Mutating a minibinder against a halobacterial nuclear transport factor 2 family protein

A phenylalanine on a β-strand stands out on this target, a nuclear transport factor 2 family protein from Halobacteria, offering an aromatic surface amid small and polar side chains. The binder is a helical protein of 68 residues. All structures and binding effects here are computed predictions, with no experimental measurement behind them.

Target sequence: MATLQAATTSNGVTVIDVQAVRELCESYCFGTLDWEVDDNDRLSIWGYDAFEVYGRRENGLPDYEAGQRTHEFLRALATYVEEDDELDIQTAGFTKCRFPVLASRYVVRHGDVLRADLRTLEPIED

Starting binder: QIDIDVDELSEEDREIFDEAMSYAEEAAENGDEELSEENLQKAIMIALNMPDKEAGWKLAVYIVQKFQ

Modelled complex:
Amino acid sequence: MATLQAATTSNGVTVIDVQAVRELCESYCFGTLDWEVDDNDRLSIWGYDAFEVYGRRENGLPDYEAGQRTHEFLRALATYVEEDDELDIQTAGFTKCRFPVLASRYVVRHGDVLRADLRTLEPIED
Amino acid sequence: QIDIDVDELSEEDREIFDEAMSYAEEAAENGDEELSEENLQKAIMIALNMPDKEAGWKLAVYIVQKFQ
């Protein structure tokens, strides 16, 4: 089986508006990844999956046919990130039989989102 | 060549990481892809859980590239 076996982790990032961040995160589907805003107003994301964000259908299930909304989510999240902090989301893993190997990273700062695959950070594009 | 600062790991995590990399390399040389993948996942989780996210990212990239 050539199923992707990946894991995603992040640090905790201080957010400006906890309720808005909870509502934002609740409006998307993260597959099997979890998120939490802790008692210090820090958001973190983690789990055994790639970092892929989807919208919700009317029945609450992920809308896979509409495609990923990962960049949309991250741009919205960036408005709530504290100005002197950043969320660093890292994913790594591989498919069985070593095909293909995945490493990717998003860094979310106040008003800005950067992406790296393997080695470098670049601003995200539409 | 490795441009990775593994000194950022605790002694316990370094030991786990080194063992996992060793077993993954041996398993890959023997064609045991499932055992190699199991040990690579342990090494990857060490990297992903580092508090210094920049060091962790460099380590994760190293692991992925080494076993492509």
């Amino acid at each position: 089986m050539a199923t992707l076996q990946a894991a995603t982790t992040s640090n905790g990032v201080t957010v400006i508006d906890v309720q808005a961040v909870r509502e934002l995160c609740e409006s998307y589907c993260f597959g099997t990844l979890d998120w939490e805003v802790d008692d210090n107003d820090r958001l973190s994301i983690w789990g055994y999956d790639a970092f892929e964000v989807y919208g919700r259908r009317e029945n609450g299930l992920p809308d896979y046919e509409a495609g990923q909304r990962t960049h949309e989510f991250l741009r919205a999240l960036a408005t709530y990130v504290e100005e002197d902090d950043e969320l660093d989301i890292q994913t790594a893993g591989f498919t069985k039989c070593r095909f293909p190997v995945l490493a990717s990273r998003y860094v979310v700062r106040h008003g800005d989102v950067l992406r790296a695959d393997l080695r470098t950070l670049e601003p995200i594009e539409d | 060549q490795i441009d990775i600062d593994v000194d950022e790991l605790s002694e316990e995590d370094r030991e786990i990481f080194d063992e996992a990399m060793s077993y993954a390399e041996e398993a890959a040389e023997n064609g045991d892809e499932e055992l190699s993948e199991e040990n690579l996942q342990k090494a990857i989780m060490i990297a992903l859980n580092m508090p210094d996210k920049e060091a962790g990212w460099k380590l994760a990239v190293y692991i992925v590239q080494k076993f492509q």

At the start, binder helix 2 lies against the target's F94, A92 and A7, while helix 3 covers Q90 and the strand around R105. Each design is compared with the parent, the best sequence up to that point. Mutations always refer to the binder.

Design 1. E37->A shortens a helix 2 glutamate that rests against the target's F94. Predicted affinity is higher, and this becomes the parent. The alanine only grazes target R98, and the pose shifts, moving binder L40 from F94 to P100. Alanine may help by stabilizing the helix and removing a charge from beside an aromatic ring.

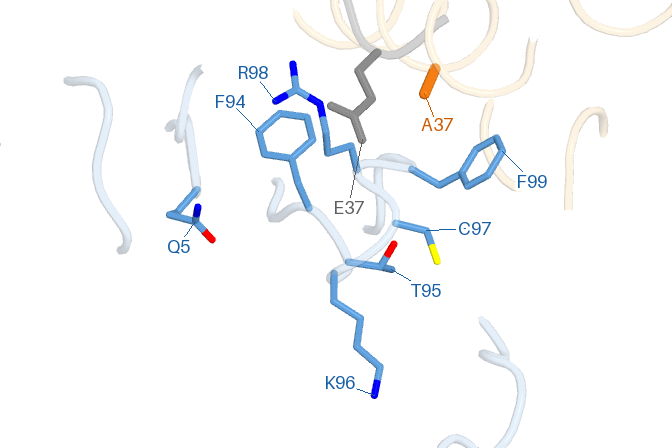
E37->A near target F94, R98 and F99, with the old side chain gray, the new one orange and target residues blue. Each close-up shows one of several predicted models, with close polar atoms joined by dashes; the text follows the consensus of the predictions, so the two can differ.

Design 2. L40->P replaces the helix 2 leucine lying against target F99 and P100. The design ranks far lower, and no reliable complex is predicted. Proline lacks a backbone amide hydrogen, so it probably distorts the helix as well as removing a hydrophobic contact.

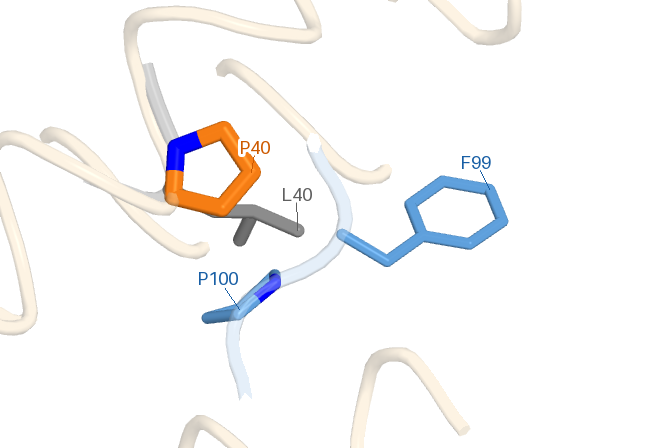
L40->P with target F99 and P100.

Design 3. E54->D/W57->M alters helix 3, where E54 forms a salt bridge with target R105 and W57 spreads over Q90, L102, S104, R105 and L118. The pair is predicted to be strongly deleterious, leaving the binder's placement uncertain. Aspartate may fall short of the arginine, and methionine lacks the broad face of an indole, but their effects cannot be separated.

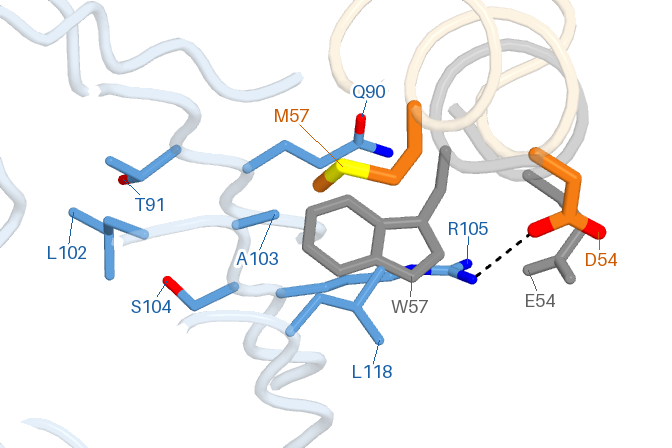
E54->D/W57->M with target Q90, S104, R105 and L118.

Design 4. A37->G removes the methyl group that brushes target R98. It underperforms in silico. The glycine sits loosely near Q5 and R98, and in the shifted pose binder L40 trades P100 for F94 while Q41 leaves F94 for Q5. With so little direct contact at stake, glycine's poor helix propensity is a plausible cause.

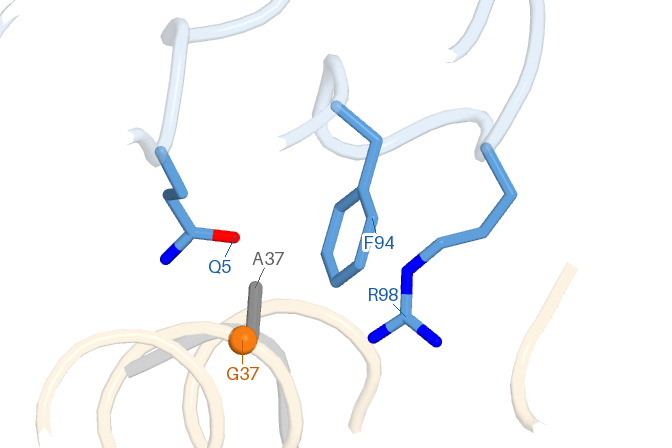
A37->G near target Q5, F94 and R98, with the old binder superposed on the new pose.

Design 5. L40->M/L48->H changes two helix 2 leucines. L40 touches target F99 and P100, while L48 sits against A7 and Q90 and hydrogen-bonds to T9 through its backbone. Predicted affinity is much lower, with no dependable binding mode. A polar imidazole may fit poorly in the leucine's place, though the more flexible methionine could also contribute.

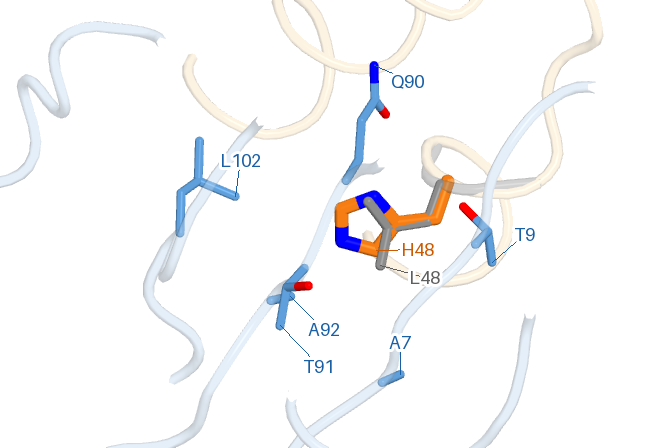
L48->H near target A7, T9 and Q90, with the variant superposed on the earlier design's pose.

Design 6. E54->R reverses the charge of the residue paired with target R105. The modelled interface deteriorates sharply, and the binder finds no well-defined position. Replacing an ion pair with two facing positive charges is the likely reason.

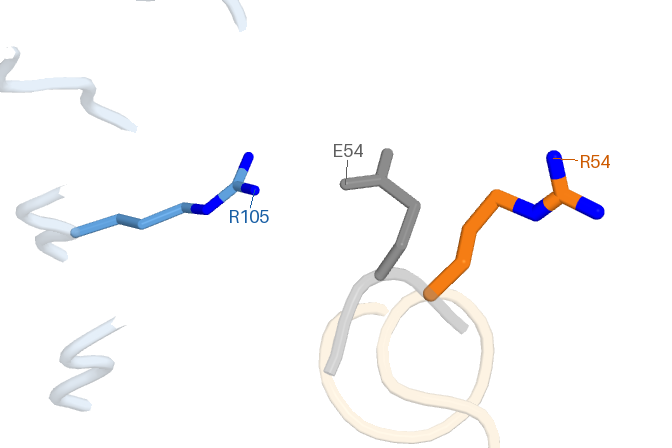
E54->R with target R105.

Design 7. K53->R exchanges a helix 3 lysine that hydrogen-bonds to target T9 and lies against S10, N11, D88 and Q90. It outperforms the parent in silico and is carried forward. Arginine keeps those contacts, adding hydrogen bonds to the backbones of T9 and D88 and a salt bridge with D88. Its guanidinium group seems well suited to bridging these strands. The pose also shifts, bringing binder L40 back to F94.

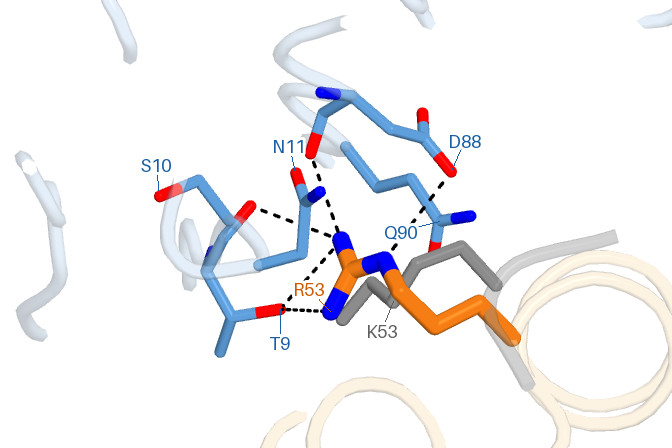
K53->R with target T9, S10, N11, D88 and Q90.

Design 8. Q41->M replaces a helix 2 glutamine that touches target Q5, A6 and Y48 and hydrogen-bonds to the A6 backbone. The mutation is predicted to be neutral and is not kept. Methionine gives up the hydrogen bond but also reaches A7 and F94, while binder M45 loses A7. The gains and losses may simply cancel.

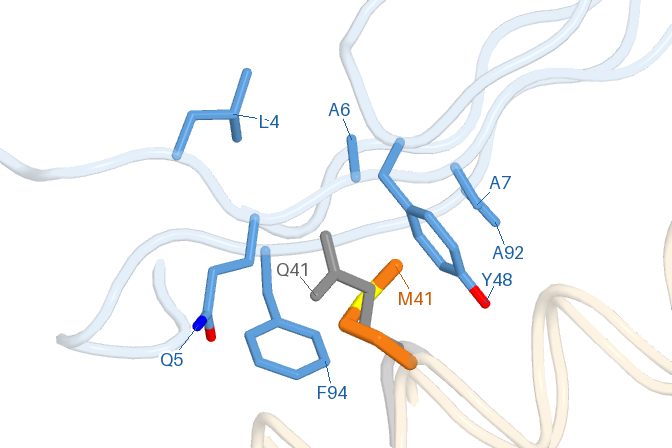
Q41->M with target Q5, A6, A7, Y48 and F94.

Design 9. A60->I/Q65->E mutates helix 3 at an alanine just within reach of target A92 and a glutamine with no persistent partner. The modelled interface improves, and both mutations enter the parent. I60 now packs against A92, E65 forms a salt bridge with R119, and the shifted pose brings binder V61 onto L118. Filling a gap and pairing a charge could each help, but neither is tested alone.

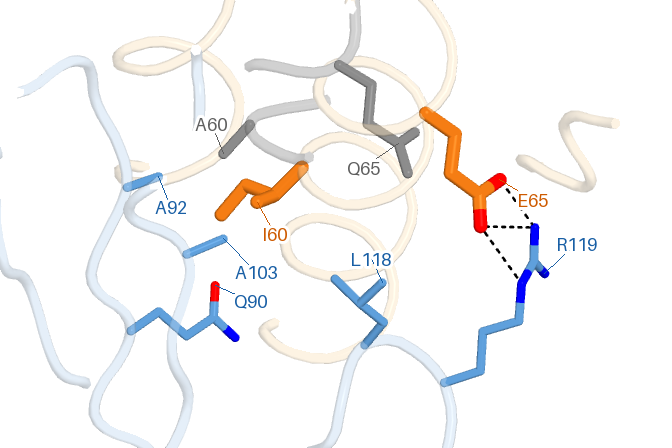
A60->I/Q65->E with target A92, L118 and R119.

Design 10. R53->T shortens the arginine that hydrogen-bonds to target T9 and the D88 backbone and lies along S10, N11 and Q90. Predicted affinity is far lower. Threonine manages a hydrogen bond to D88 and retains the backbone bond to Q90, but loses T9, S10 and N11. It appears too short to span the strands.

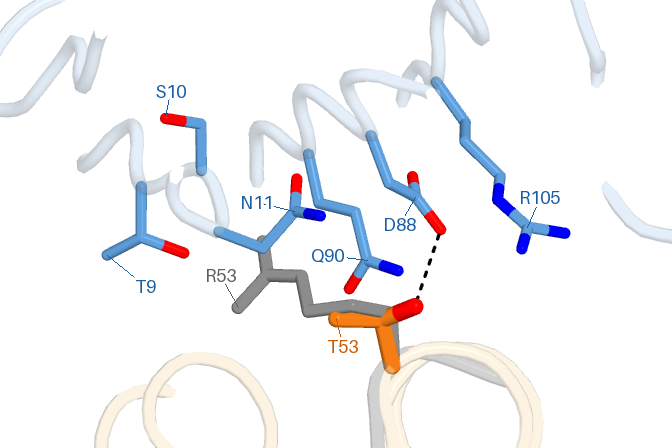
R53->T with target T9, S10, N11, D88 and Q90.

Design 11. R53->H puts an imidazole in place of the same arginine, with its network around target T9 and D88. This design ranks much lower than the parent. Histidine touches N11 and D88 and keeps the backbone bond to Q90, but the side-chain hydrogen bonds disappear, and binder W57 loses L118. Taken together, the residues tried here suggest a need for both reach and positive charge.

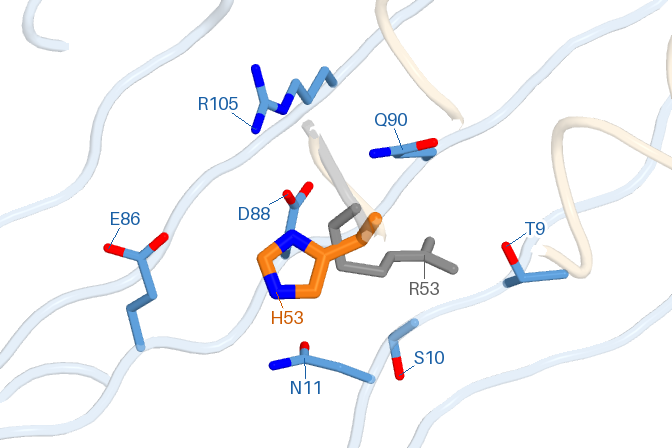
R53->H with target T9, N11, D88 and Q90.

Design 12. Q41->T/E54->Q/W57->Y/V64->W spans both interface helices. Q41 hydrogen-bonds to the target's Q5 backbone, E54 pairs with R105, W57 covers the surface from Q90 to L118, and V64 skims A103. The set is predicted to be strongly deleterious, and no credible complex emerges. Neutralizing E54 and shrinking W57 are plausible causes, although the threonine or the bulky new tryptophan could matter too.

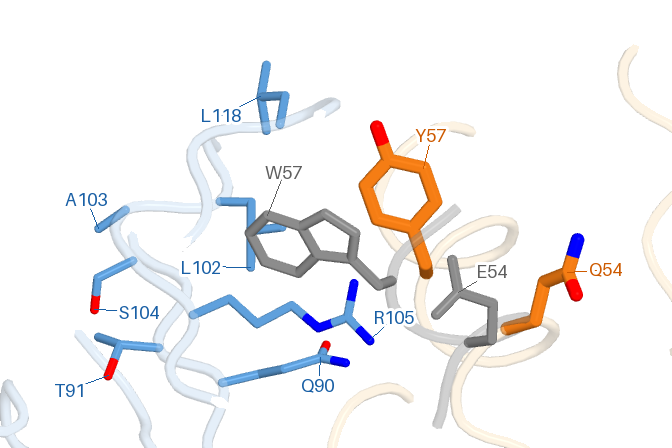
E54->Q/W57->Y with target Q90, S104, R105 and L118.

Design 13. L48->D places a carboxylate where leucine meets target A7 and Q90 and bonds through its backbone to T9. The design underperforms badly in silico, without a settled pose. Aspartate probably forfeits the nonpolar packing and pays to bury a charge against the strands.

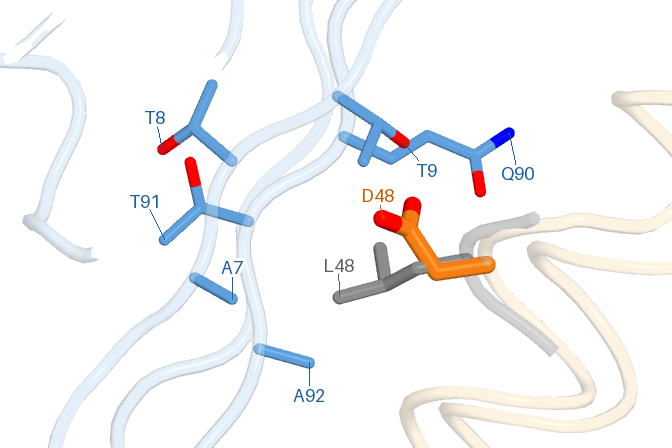
L48->D near target A7, T9 and Q90, with the variant superposed on the earlier design's pose.

Design 14. E33->D shortens a helix 2 glutamate that has no lasting contact with the target. Predicted affinity is essentially unchanged, and the parent stays. Aspartate finds no steady partner either, as might be expected for a conservative swap at the edge of the site.

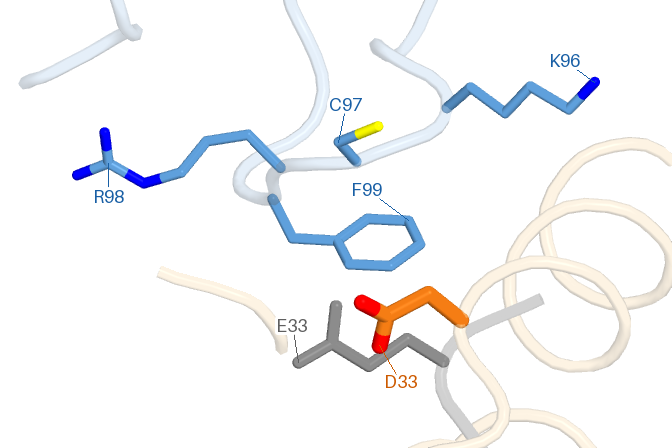
E33->D near target K96, R98 and F99.

Design 15. A37->E/Q41->K replaces an alanine now touching target L4 and F94 and the glutamine bonded to the Q5 backbone. It ranks about level with the parent and is set aside. E37 lies against F94 and K96, while K41 hydrogen-bonds to Q5 and touches F94. Alanine's advantage in design 1 may depend on context, or the lysine may offset its loss.

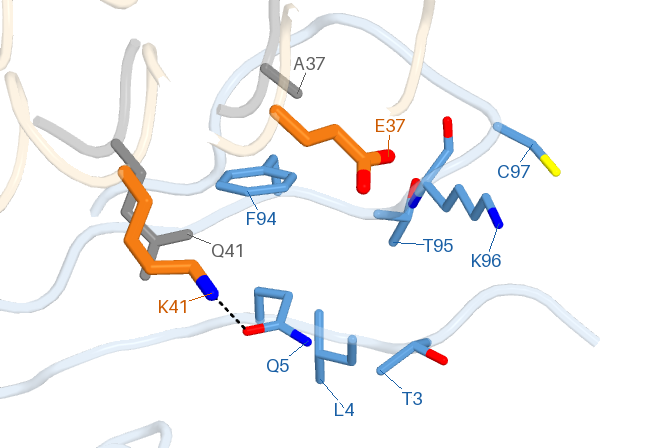
A37->E/Q41->K with target L4, Q5, F94 and K96.

Design 16. E33->D/S36->L/Q41->M/Q68->N changes three helix 2 residues and the C-terminal one. Only Q41 has a steady target contact, its bond to the Q5 backbone. The combination is predicted to be beneficial and becomes the parent. D33, L36 and the unchanged A37 meet target F99, M41 lies against Q5, A6 and F94, and N68 hydrogen-bonds to the V101 backbone. Wider coverage of the aromatic patch may explain the gain. E33->D and Q41->M were each neutral alone, which points toward the other mutations or a joint effect without proving either.

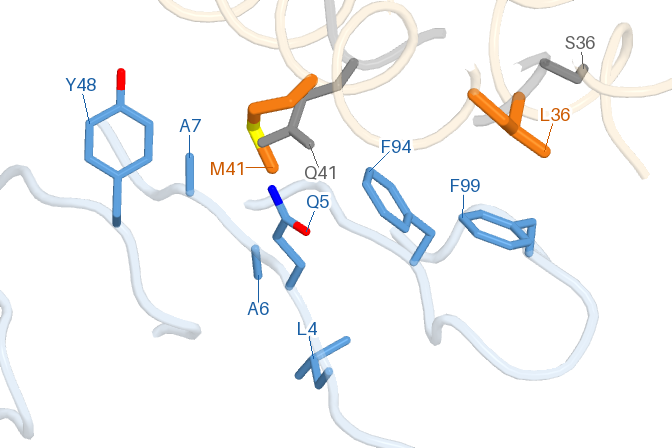
S36->L/Q41->M with target Q5, A6, F94 and F99.

Design 17. E8->L/F17->W mutates a loop residue and a helix 1 residue, neither in steady contact with the target. The design ranks higher, and both are retained. The new side chains also stay off the interface. Elsewhere, binder W57 trades packing on L118 for A116, and N68 settles against V101 as L40 leaves it. These small changes do not clearly explain the gain.

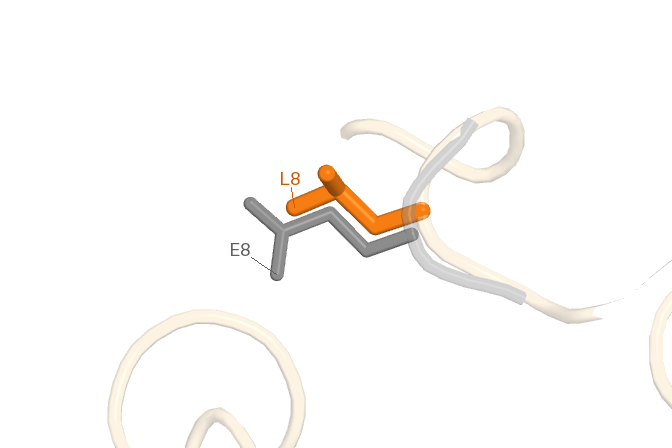
E8->L, with no target residue near enough to be drawn.

Design 18. D33->E/L48->Y/G56->I/V61->I enlarges four residues. D33 touches target F99, L48 sits against A7, T9 and Q90, G56 is at the fringe of Q90, and V61 rests on L118. The modelled interface deteriorates markedly, so the parent stands. The binder's new tyrosine hydrogen-bonds to the backbones of A7, Q90 and A92 but lacks the leucine's backbone bond to T9. I56 meets Q90, I61 adds R119, and E33 stays on F99. Crowding near Q90 or a buried hydroxyl might outweigh the added contacts, but no single mutation can be blamed.

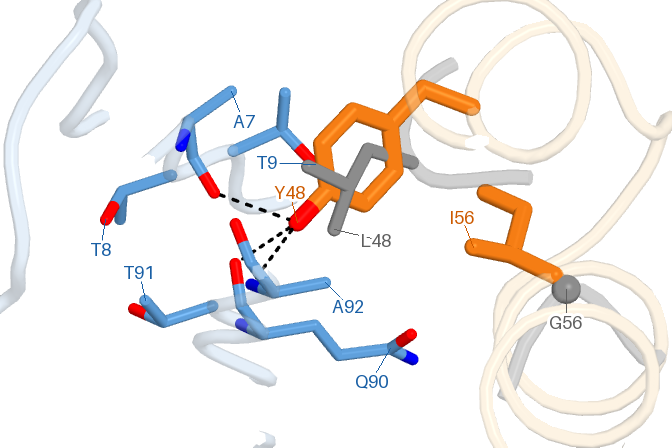
L48->Y/G56->I with target A7, T9, Q90 and A92.

Design 17 is the best overall, ranking far higher than the start with a confidently predicted interface. It carries E8->L/F17->W/E33->D/S36->L/E37->A/Q41->M/K53->R/A60->I/Q65->E/Q68->N.

Final binder: QIDIDVDLLSEEDREIWDEAMSYAEEAAENGDDELLAENLMKAIMIALNMPDREAGWKLIVYIVEKFN

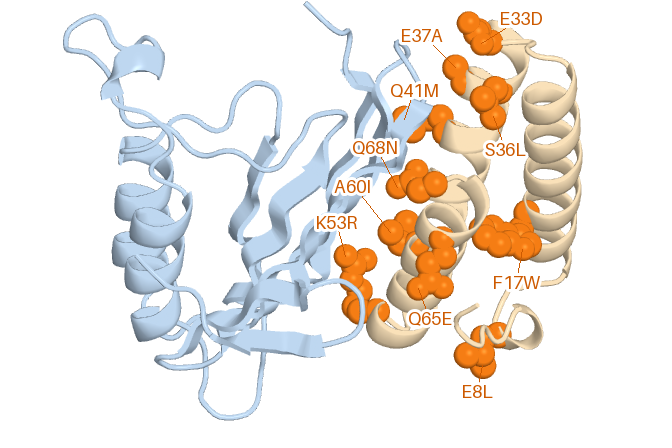
The final complex, with the target pale blue, the binder pale orange and side chains that differ from the start as orange spheres.

The predictions favor a largely nonpolar face on helix 2, with L36, A37, L40, M41 and I44 covering the target's F94, F99 and A92, and leucine at 48 against A7, T9 and Q90. Position 41 tolerates glutamine or methionine. On helix 3, they favor arginine at 53 to bridge target T9 and D88, glutamate at 54 opposite R105, and tryptophan at 57 across Q90 and the R105 strand, although W57 is only ever changed alongside E54. I60 against A92, E65 opposite R119 and N68 at the V101 backbone extend the interface, but their support, like that for L36, comes from combined mutations.

The models disfavor proline at 40, glycine at 37, shorter neutral residues at 53, a positive charge at 54 and a negative one at 48. Every design that replaces L48, E54 or W57 ranks far lower, so these are the positions to preserve while exploring the edges of the site.